The target is a CpXC domain-containing protein from Clostridia; the stretch shown may be one domain of it.

Target sequence: MGLWGKDIARTKYVGQVYVDQLSSVKKEKETLQRIAVRCENCGNNDYYSIYETSRLFRVLNISLVQCDTVYYFSCPECNFGFKLELEEFKVLEQIALINSKYLEGHISKSEFESSLRSM

Starting binder, a nanobody numbered sequentially along the chain: QVQLQESGGGLVQAGGSLRLSCAASGRTSSLYIMGWFRQAPGTEREFVAAINLDDGRTYYADSVKGRFTISIDKAKNTVYLQMNSLKPEDTAVYYCAADYTGFISYDMDYWGQGTQVTVSS

Structure prediction before any mutation:
């Protein structure tokens, strides 16, 4: 790895989750119990951004191989974050995807609400 | 894979100034954020300041905003914390931290051993 490659970190924006959605899901899913509803650094109570950061390197300068991945729940106001377990990320990712589909006009308000309920 | 070494701590009178340094060595090209945390005896570790190494954005805890300034010398892989108008409540062990994500958390990948700052009244 280090002999042939150079570490390159890539951060991908996954989407956003609103505090009221987080509050609702926490009542029904034990998976998110350790996730704070409000930002523990600045008290933000609007939404959080979800990110995926991967470390990549080049093999023989011709291809990229992913070494590891971390998932991040971040406050957009102060950049303070929380590293997610994979199980936590999967739940939050589903919410973010539903939000993105609605915001981009791909589903109706009725479909949006139904999708969140069926989680 | 990354080593962090703090320096510049010491004893100072209230109202005084200190500058902390954190030199990074090893695989430093993987780092995207560096910053400072502090911990006083009997308390939880708390965030102080951080700088994003890619875009230079800085972040501060409210308790130090306007008094502390974080900066970086990329050529030396060194981050500085200029601490002005020091108060007794700033007394703590100051830890340098770094991560390959661009995010601030209490779960950073790399930590230094700490440097003591003591502010006497």

Every structure and every effect on binding below is computed, a reasonable guess from a structure prediction model and not a measurement.

Trial 1: I33H and F103M

Is it true, as my colleague thinks, that the I33H, F103M variant binds the target more poorly than the current lead, which is the starting design? In the binder, I33 (CDR1) only grazes target N79, while F103 (CDR3) packs against target T11, Y51, Y72 and S74.

Prediction: No, binding is comparable, and the lead stays as it is. In the model H33 hydrogen-bonds to N79, and M103 turns to Y72, G81, F82 and K83. Y32 of the binder loses its contacts with A9. Methionine is also greasy, which may be why it finds a new place to pack.

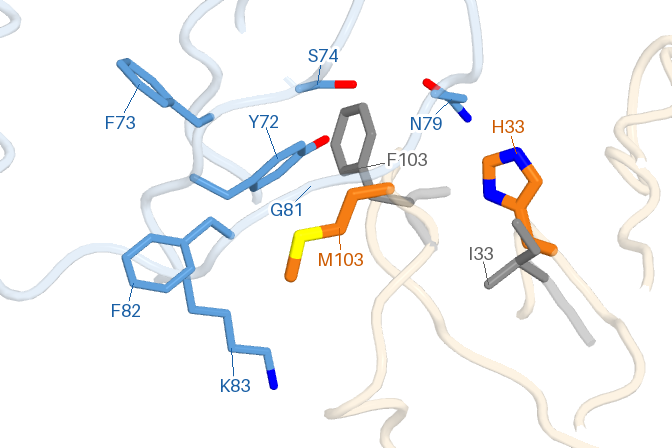
Close-up of I33H and F103M near target residues Y72, N79, F82 and K83, with the old side chains in gray, the new ones in orange and the target's residues in blue. Here and below, any dashes link polar atoms that lie close in one sampled model; the description keeps to bonds found in a majority of the models.

Trial 2: Y106D and D107E

State how the Y106D, D107E double replacement alters the interaction between the binder and the target. Both residues are in CDR3 of the starting design, still the lead. Y106 packs on target F80; D107 packs on target K83 and makes a backbone hydrogen bond to it.

Prediction: The interaction is diminished, and the lead is kept. The model finds no placement it can trust, so there are no new contacts to read. A likely reason is that a short, charged aspartate offers F80 little greasy cover, though the two changes are not separated here.

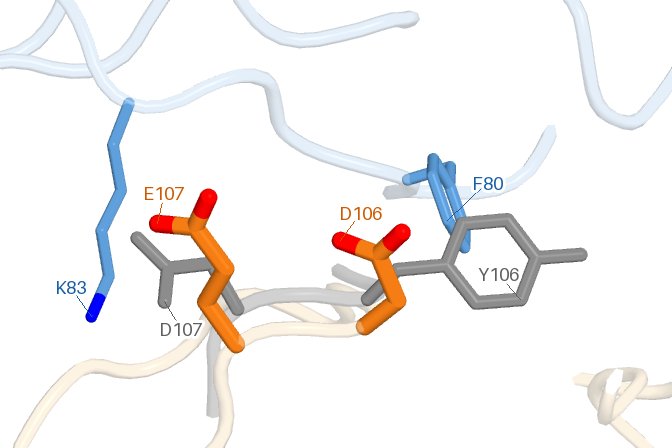
Close-up of Y106D and D107E near target residues F80 and K83.

Trial 3: Y106P and D109E

How would Y106P together with D109E change the interaction with the target? In the lead, binder Y106 lies on target F80, and binder D109 forms a salt bridge with target K83.

Prediction: It likely wouldn't change it, so the lead remains. P106 still packs on F80, and E109 pairs with target R55 instead of K83. Elsewhere S30 and Y32 of the binder lose contacts with D7 and A9, while F47 and Y100 gain packing on N41 and A9. Proline is nonpolar, which probably suffices against F80, and glutamate keeps the negative charge.

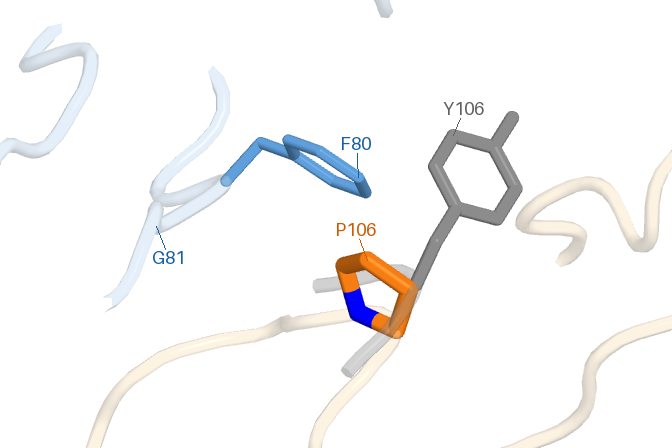
Close-up of Y106P near target residues F80 and G81.

Trial 4: I33N and I104V

If I33N and I104V were made in the lead, would binding to the target suffer? Binder I33 has only a marginal contact with target N79. Binder I104 pairs backbone to backbone with target N79 and G81, and its side chain packs on N79 and F80.

Prediction: No, it would hold steady, and the lead is unchanged. N33 has no lasting contact with the target. V104 keeps both backbone hydrogen bonds and the packing on F80. Valine is slightly smaller than isoleucine but just as nonpolar, which likely explains why the swap is tolerated.

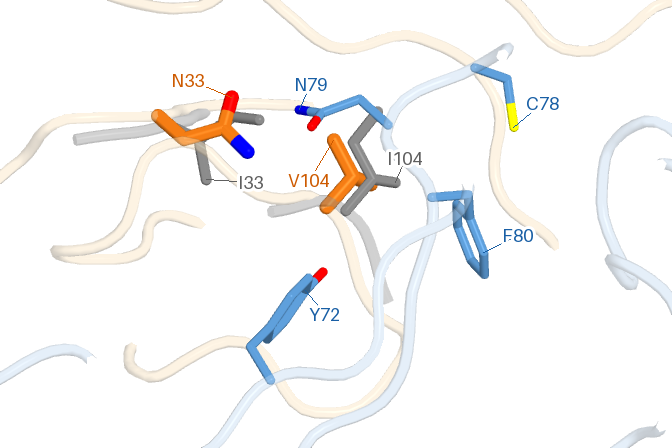
Close-up of I33N and I104V near target residues Y72, C78, N79 and F80.

Trial 5: Y32H and Y106R

Rate Y32H with Y106R as positive, negative or null for affinity. In the lead, binder Y32 (CDR1) packs on target A9 and hydrogen-bonds to its backbone, while binder Y106 covers target F80.

Prediction: Null, most likely; the lead stays. H32 keeps only a faint touch on A9. R106 still packs on F80 and adds a salt bridge with target E40, and binder F37 now reaches F80 too. The new charge pair may offset what is lost at A9.

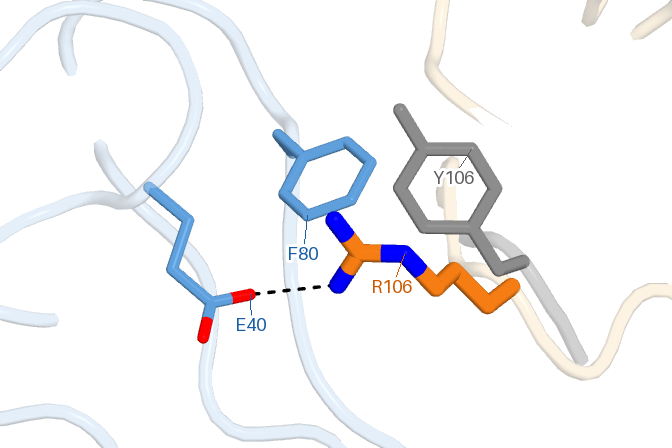
Close-up of Y106R near target residues E40 and F80.

Trial 6: Y100W and I104N

Is it true, as my colleague thinks, that the Y100W, I104N variant binds the target more poorly than the current lead? Binder Y100 (CDR3) packs on target T53, R55 and V70 and hydrogen-bonds to D68. Binder I104 packs on N79 and F80 and makes backbone hydrogen bonds with N79 and G81.

Prediction: Yes, your colleague is right, and by a large margin; the lead is kept. No dependable arrangement emerges from the model. One plausible cause is polar asparagine where a greasy side chain met F80, but the larger tryptophan could share the blame.

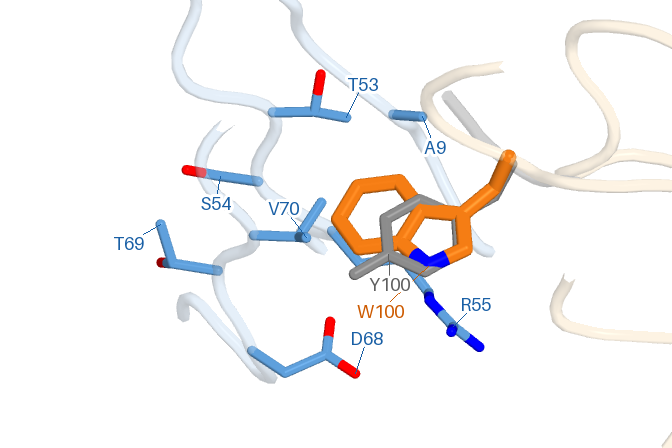
Close-up of Y100W, laid onto the earlier design's pose, near target residues R55, D68 and V70.

Trial 7: S30T and D99P

State how the S30T, D99P double replacement alters the interaction between the binder and the target. In the lead, binder S30 (CDR1) packs on target D7, and binder D99 (CDR3) forms a salt bridge with target K83.

Prediction: The interaction is diminished, so the lead remains. The modelled pose is too uncertain to list new contacts. Proline carries no charge to offer K83, which probably hurts; threonine is only a little larger than serine, but its share cannot be told apart.

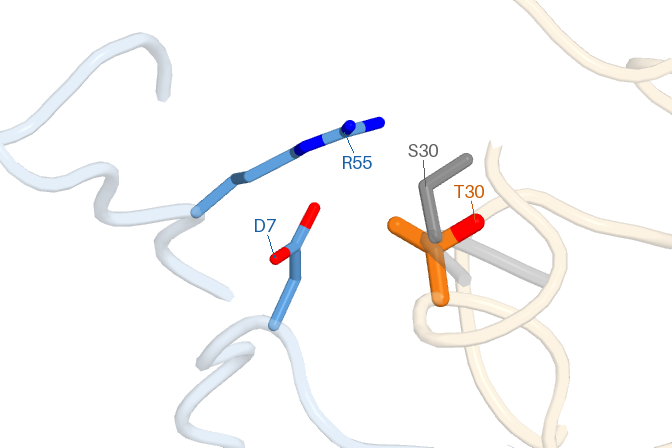
Close-up of S30T near target residues D7 and R55.

Trial 8: Y100H and Y106F

How would Y100H with Y106F change the interaction with the target? In the lead, binder Y100 touches target T53, R55 and V70 and hydrogen-bonds to D68; binder Y106 packs on F80.

Prediction: It likely wouldn't change it, and the lead carries on. H100 keeps only R55, while F106 packs on both E40 and F80. The whole pose moves: binder Y32 picks up K6 as S30 lets go of D7. Phenylalanine keeps the aromatic ring over F80, which presumably helps hold the balance.

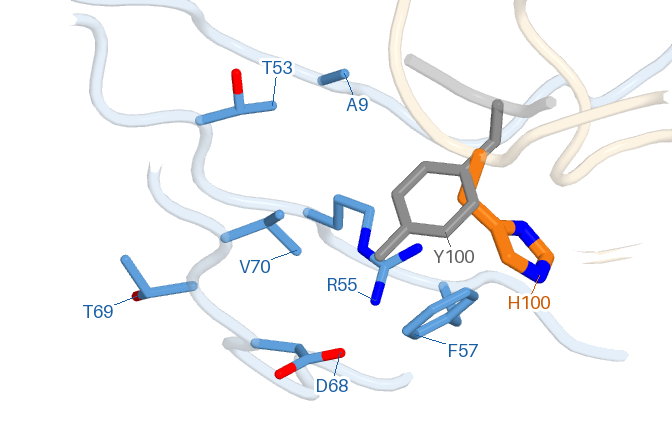
Close-up of Y100H near target residues T53, R55, D68 and V70.

Trial 9: S30R and I33R

If S30R and I33R were made, would binding to the target suffer? Both positions are in CDR1 of the lead. Binder S30 packs on target D7, and binder I33 just brushes target N79.

Prediction: Yes, binding would suffer badly, and the lead is retained. The model gives no pose worth reading. Arginine's charge ought to suit D7, so charge at position 30 is not an obvious culprit. Two much bulkier, charged side chains in one short loop may simply be hard to fit.

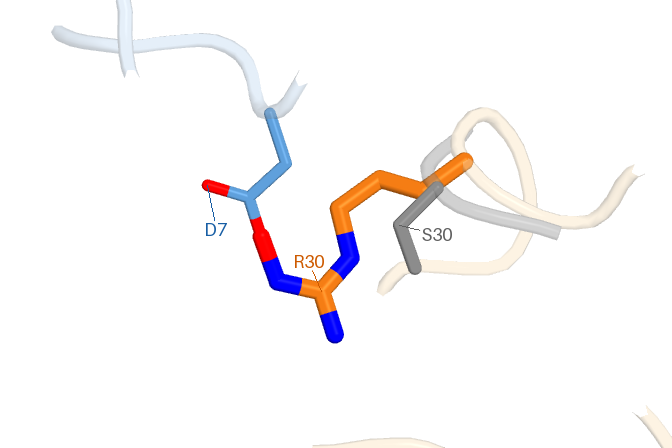
Close-up of S30R near target residue D7.

Trial 10: Y106G and Y110G

Rate Y106G with Y110G as positive, negative or null for affinity. In the lead, binder Y106 packs on target F80, and binder Y110, also in CDR3, has a slight contact with target R55.

Prediction: Negative, most likely, and strongly so; the lead does not change. No reliable placement is found. Glycine has no side chain to cover F80, so the loss of two aromatic rings at once is the likely reason, with neither change isolated.

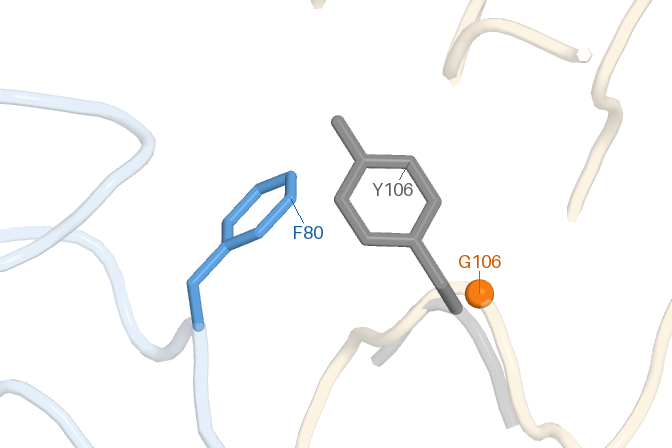
Close-up of Y106G near target residue F80.

Trial 11: Y100R and S105T

Is it true, as my colleague thinks, that the Y100R, S105T variant binds the target more poorly than the current lead? Binder Y100 packs on target T53, R55 and V70 and hydrogen-bonds to D68. Binder S105 (CDR3) lightly touches Y72, F80 and G81.

Prediction: No, it binds more strongly, and this variant becomes the current lead. The pose shifts. R100 packs on R55 despite the like charge, and T105 now packs on Y72, G81 and F82. Binder T101 gains a hydrogen bond to Y72, and F47 packs on N41. Threonine's extra bulk may help at 105, but the pair was tried only together.

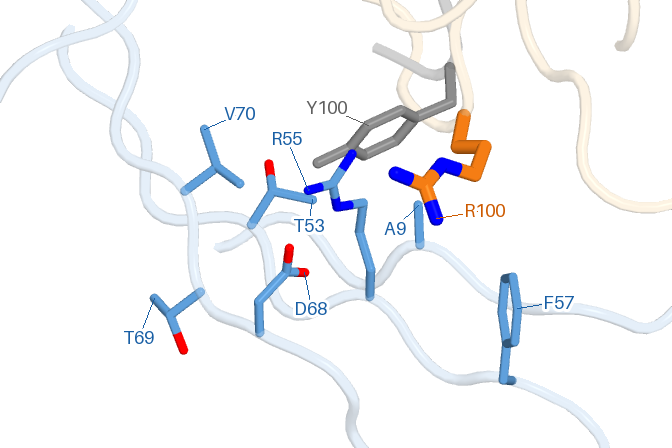
Close-up of Y100R near target residues T53, R55, D68 and V70.

Trial 12: Y59L and D107G

State how the Y59L, D107G double replacement alters the interaction between the new lead and the target. Binder Y59 (CDR2) packs on target C78 and N79. Binder D107 packs on target K83, with both a backbone hydrogen bond and a salt bridge to it.

Prediction: The interaction is greatly diminished, and the lead holds. The model offers no trustworthy pose. Glycine removes the negative charge facing K83, a likely part of the loss; leucine also gives up an aromatic ring, and the two effects are not separated.

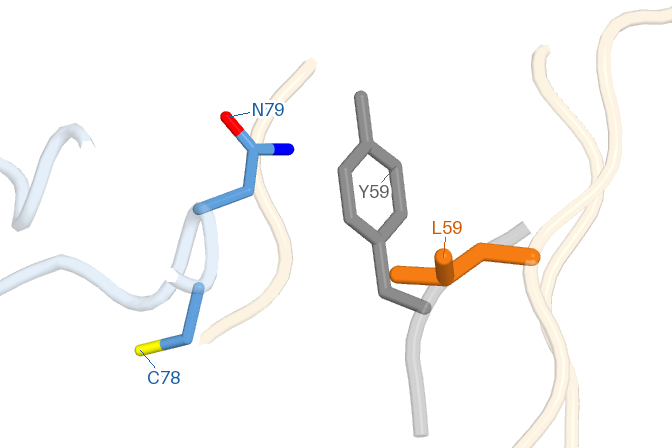
Close-up of Y59L near target residues C78 and N79.

Trial 13: L53P and T105V

How would L53P with T105V change the interaction with the target? In the lead, binder L53 (CDR2) packs on target L3 and W4, and binder T105 packs on target Y72, G81 and F82.

Prediction: It would weaken it, so the lead is kept. P53 has no lasting contact with the target, and V105 packs on G81 and K83, away from Y72 and F82. The lost greasy contact with L3 and W4 is a reasonable suspect, though either change could matter.

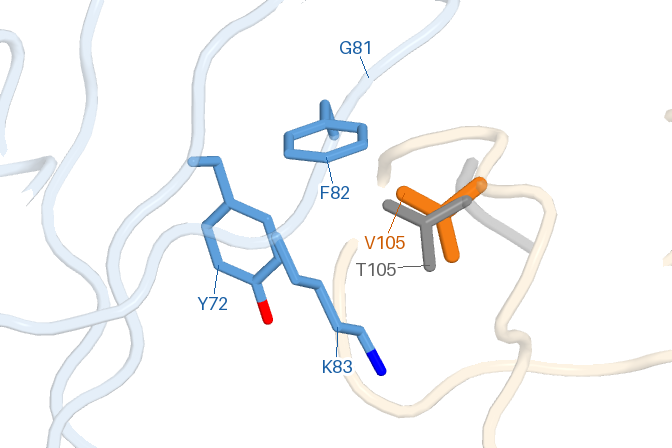
Close-up of T105V near target residues Y72, G81, F82 and K83.

Trial 14: N52D and T101G

If N52D and T101G were made in the lead, would binding to the target suffer? Binder N52 (CDR2) has no steady contact with the target. Binder T101 (CDR3) packs on target T53, R55 and Y72 and hydrogen-bonds to Y72.

Prediction: No, binding would actually improve, and by a large step; this variant is the new lead. D52 still touches nothing steadily, and G101 only skims Y72, while binder D99 gains a hydrogen bond to Y72. Contact for contact, this does not account for the gain. Tiny glycine may leave neighboring residues more room.

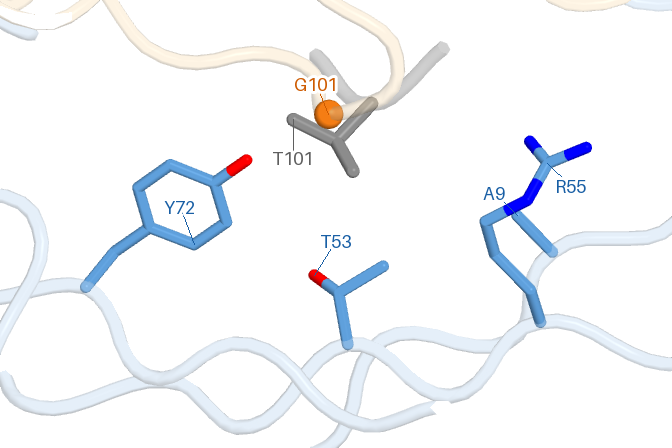
Close-up of T101G near target residues A9, T53, R55 and Y72.

Trial 15: G102P and D107E

Rate G102P with D107E as positive, negative or null for affinity. In the lead, binder G102 makes a backbone hydrogen bond to target N79. Binder D107 packs on target K83 and has a backbone hydrogen bond to it.

Prediction: Null, most likely, and the lead stays put. P102 and E107 both keep their backbone hydrogen bonds, though E107 no longer packs on K83. With the main contacts and the acid's charge preserved, an even result is unsurprising.

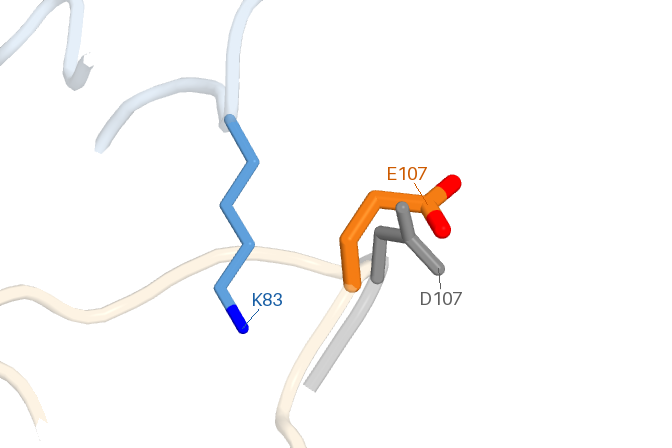
Close-up of D107E near target residue K83.

Trial 16: Y32G and G102P

Is it true, as my colleague thinks, that the Y32G, G102P variant binds the target more poorly than the current lead? Binder Y32 packs on target A9 and hydrogen-bonds to its backbone. Binder G102 makes a backbone hydrogen bond to target N79.

Prediction: No, it binds more strongly, and it takes over as the lead. G32 touches nothing steadily, but P102 adds packing on T11 and keeps its bond to N79. In the shifted pose, binder S29 hydrogen-bonds to the backbone of D7 and S30 packs on I8 and R55, while F47, Y59 and I104 each lose a contact. Removing the large tyrosine may let CDR1 settle closer; the pair is not separated.

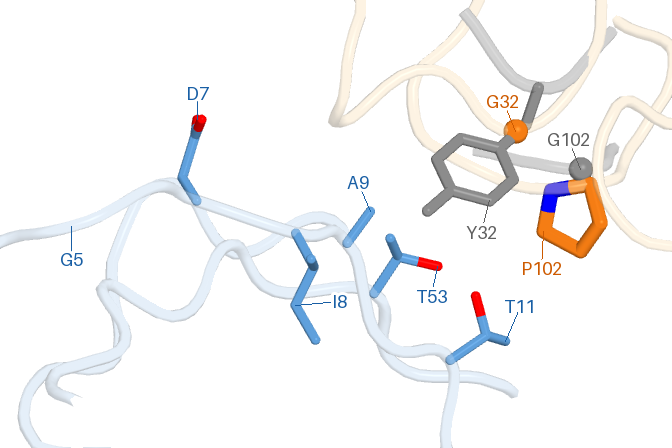
Close-up of Y32G and G102P near target residues D7, I8, A9, T11 and T53.

Trial 17: I33L and D107E

State how the I33L, D107E double replacement alters the interaction between the current lead and the target. Binder I33 barely meets target N79, and binder D107 packs on K83 and makes a backbone hydrogen bond to it.

Prediction: It leaves the interaction essentially unaltered, and the lead stands. L33 makes the same faint contact, and E107 keeps the backbone bond but not the packing. Binder I104 gains packing on N79, and T105 hydrogen-bonds to the backbone of G81. Both swaps are chemically conservative, which fits the result.

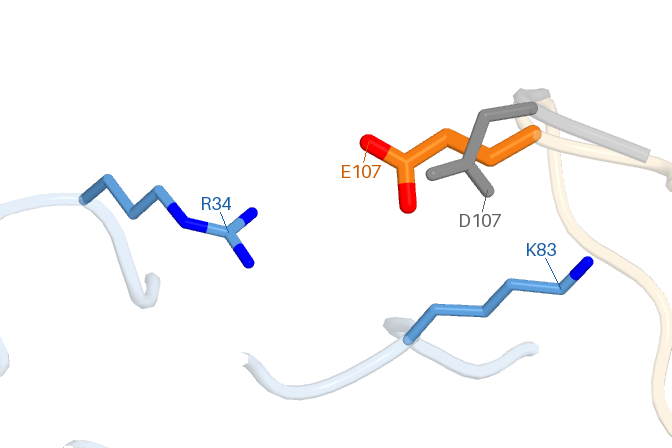
Close-up of D107E near target residues R34 and K83.

Trial 18: I33Y and G101T

How would I33Y with G101T change the interaction with the target? In the lead, binder I33 only grazes target N79, and binder G101 makes a backbone hydrogen bond to target Y72.

Prediction: It would weaken it severely, so the lead is kept. Y33 does hydrogen-bond to N79, T101 packs on V70 and Y72, and binder R100 gains a salt bridge with D68. Yet the pose shifts, and S29 and S30 lose contacts with D7 and I8. Both new side chains are larger, and crowding may outweigh the added contacts.

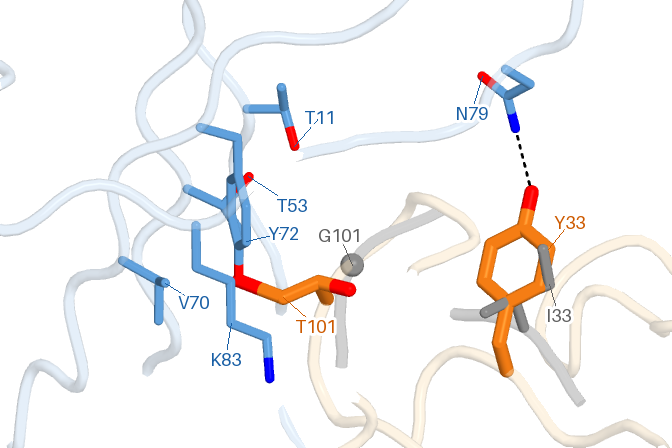
Close-up of I33Y and G101T near target residues T11, V70, Y72 and N79.

Trial 19: F103M and I104V

If F103M and I104V were made in the lead, would binding to the target suffer? Binder F103 packs on target T11, Y51, Y72 and S74. Binder I104 packs on F80 and shares backbone hydrogen bonds with N79 and G81.

Prediction: Yes, binding would suffer heavily, and the lead is unchanged. M103 loses only T11, and V104 keeps all its contacts, so the contacts do not explain so large a drop. Each replacement held even in the starting design beside a different partner. Perhaps this lead depends more on the aromatic ring at 103, or on the two side chains together.

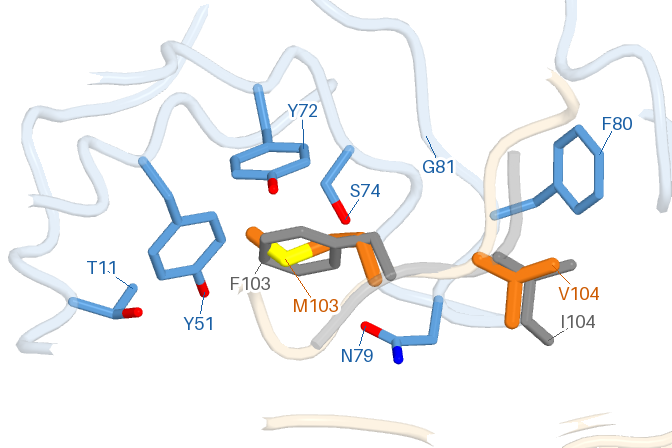
Close-up of F103M and I104V near target residues T11, Y51, Y72, S74 and F80.

The best design

The best design overall is the Y32G, G102P variant from trial 16. It differs from the start by Y32G, N52D, Y100R, T101G, G102P and S105T, and is predicted to bind far better than the start.

Final design: QVQLQESGGGLVQAGGSLRLSCAASGRTSSLGIMGWFRQAPGTEREFVAAIDLDDGRTYYADSVKGRFTISIDKAKNTVYLQMNSLKPEDTAVYYCAADRGPFITYDMDYWGQGTQVTVSS

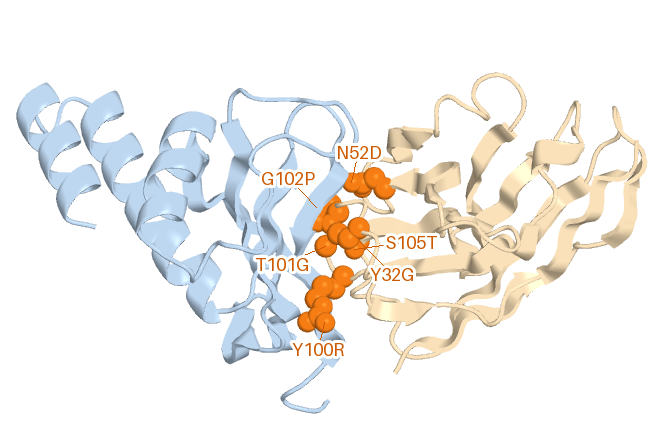
The whole final complex, with the target in pale blue, the binder in pale orange and the side chains that differ from the start as orange spheres.

What this target wants from a binder

The predictions favor a CDR3 that carries most of the interface. Position 106 needs a side chain that can cover target F80: tyrosine, phenylalanine, proline and even arginine serve, while aspartate and glycine appear only in weakened pairs. At 104, keep a greasy residue; isoleucine is safest, and asparagine appears only in a failed pair. At 103, phenylalanine sits among T11, Y51, Y72 and S74, and methionine is tolerated in one background but not, alongside I104V, in another.

Target K83 favors acids at 99, 107 and 109. Glutamate is tolerated at 107 and 109, whereas uncharged replacements at 99 and 107 come only in weakened pairs. Glycine at 101, proline at 102, threonine at 105 and arginine at 100 all belong to the best design, but each arrived with a partner, so their separate worth is unproven.

In CDR1, the predictions favor a small serine at 30 and a modest side chain at 33, where histidine, asparagine and leucine do no harm; the pairs that put arginine or tyrosine at 33 fail. Tyrosine at 32 looks dispensable. In CDR2, keeping Y59 and L53 is the cautious choice. Above all, avoid bulk in the tight loops, lost charge near K83 and bare or acidic replacements over F80, and retest a tolerated replacement whenever the background changes.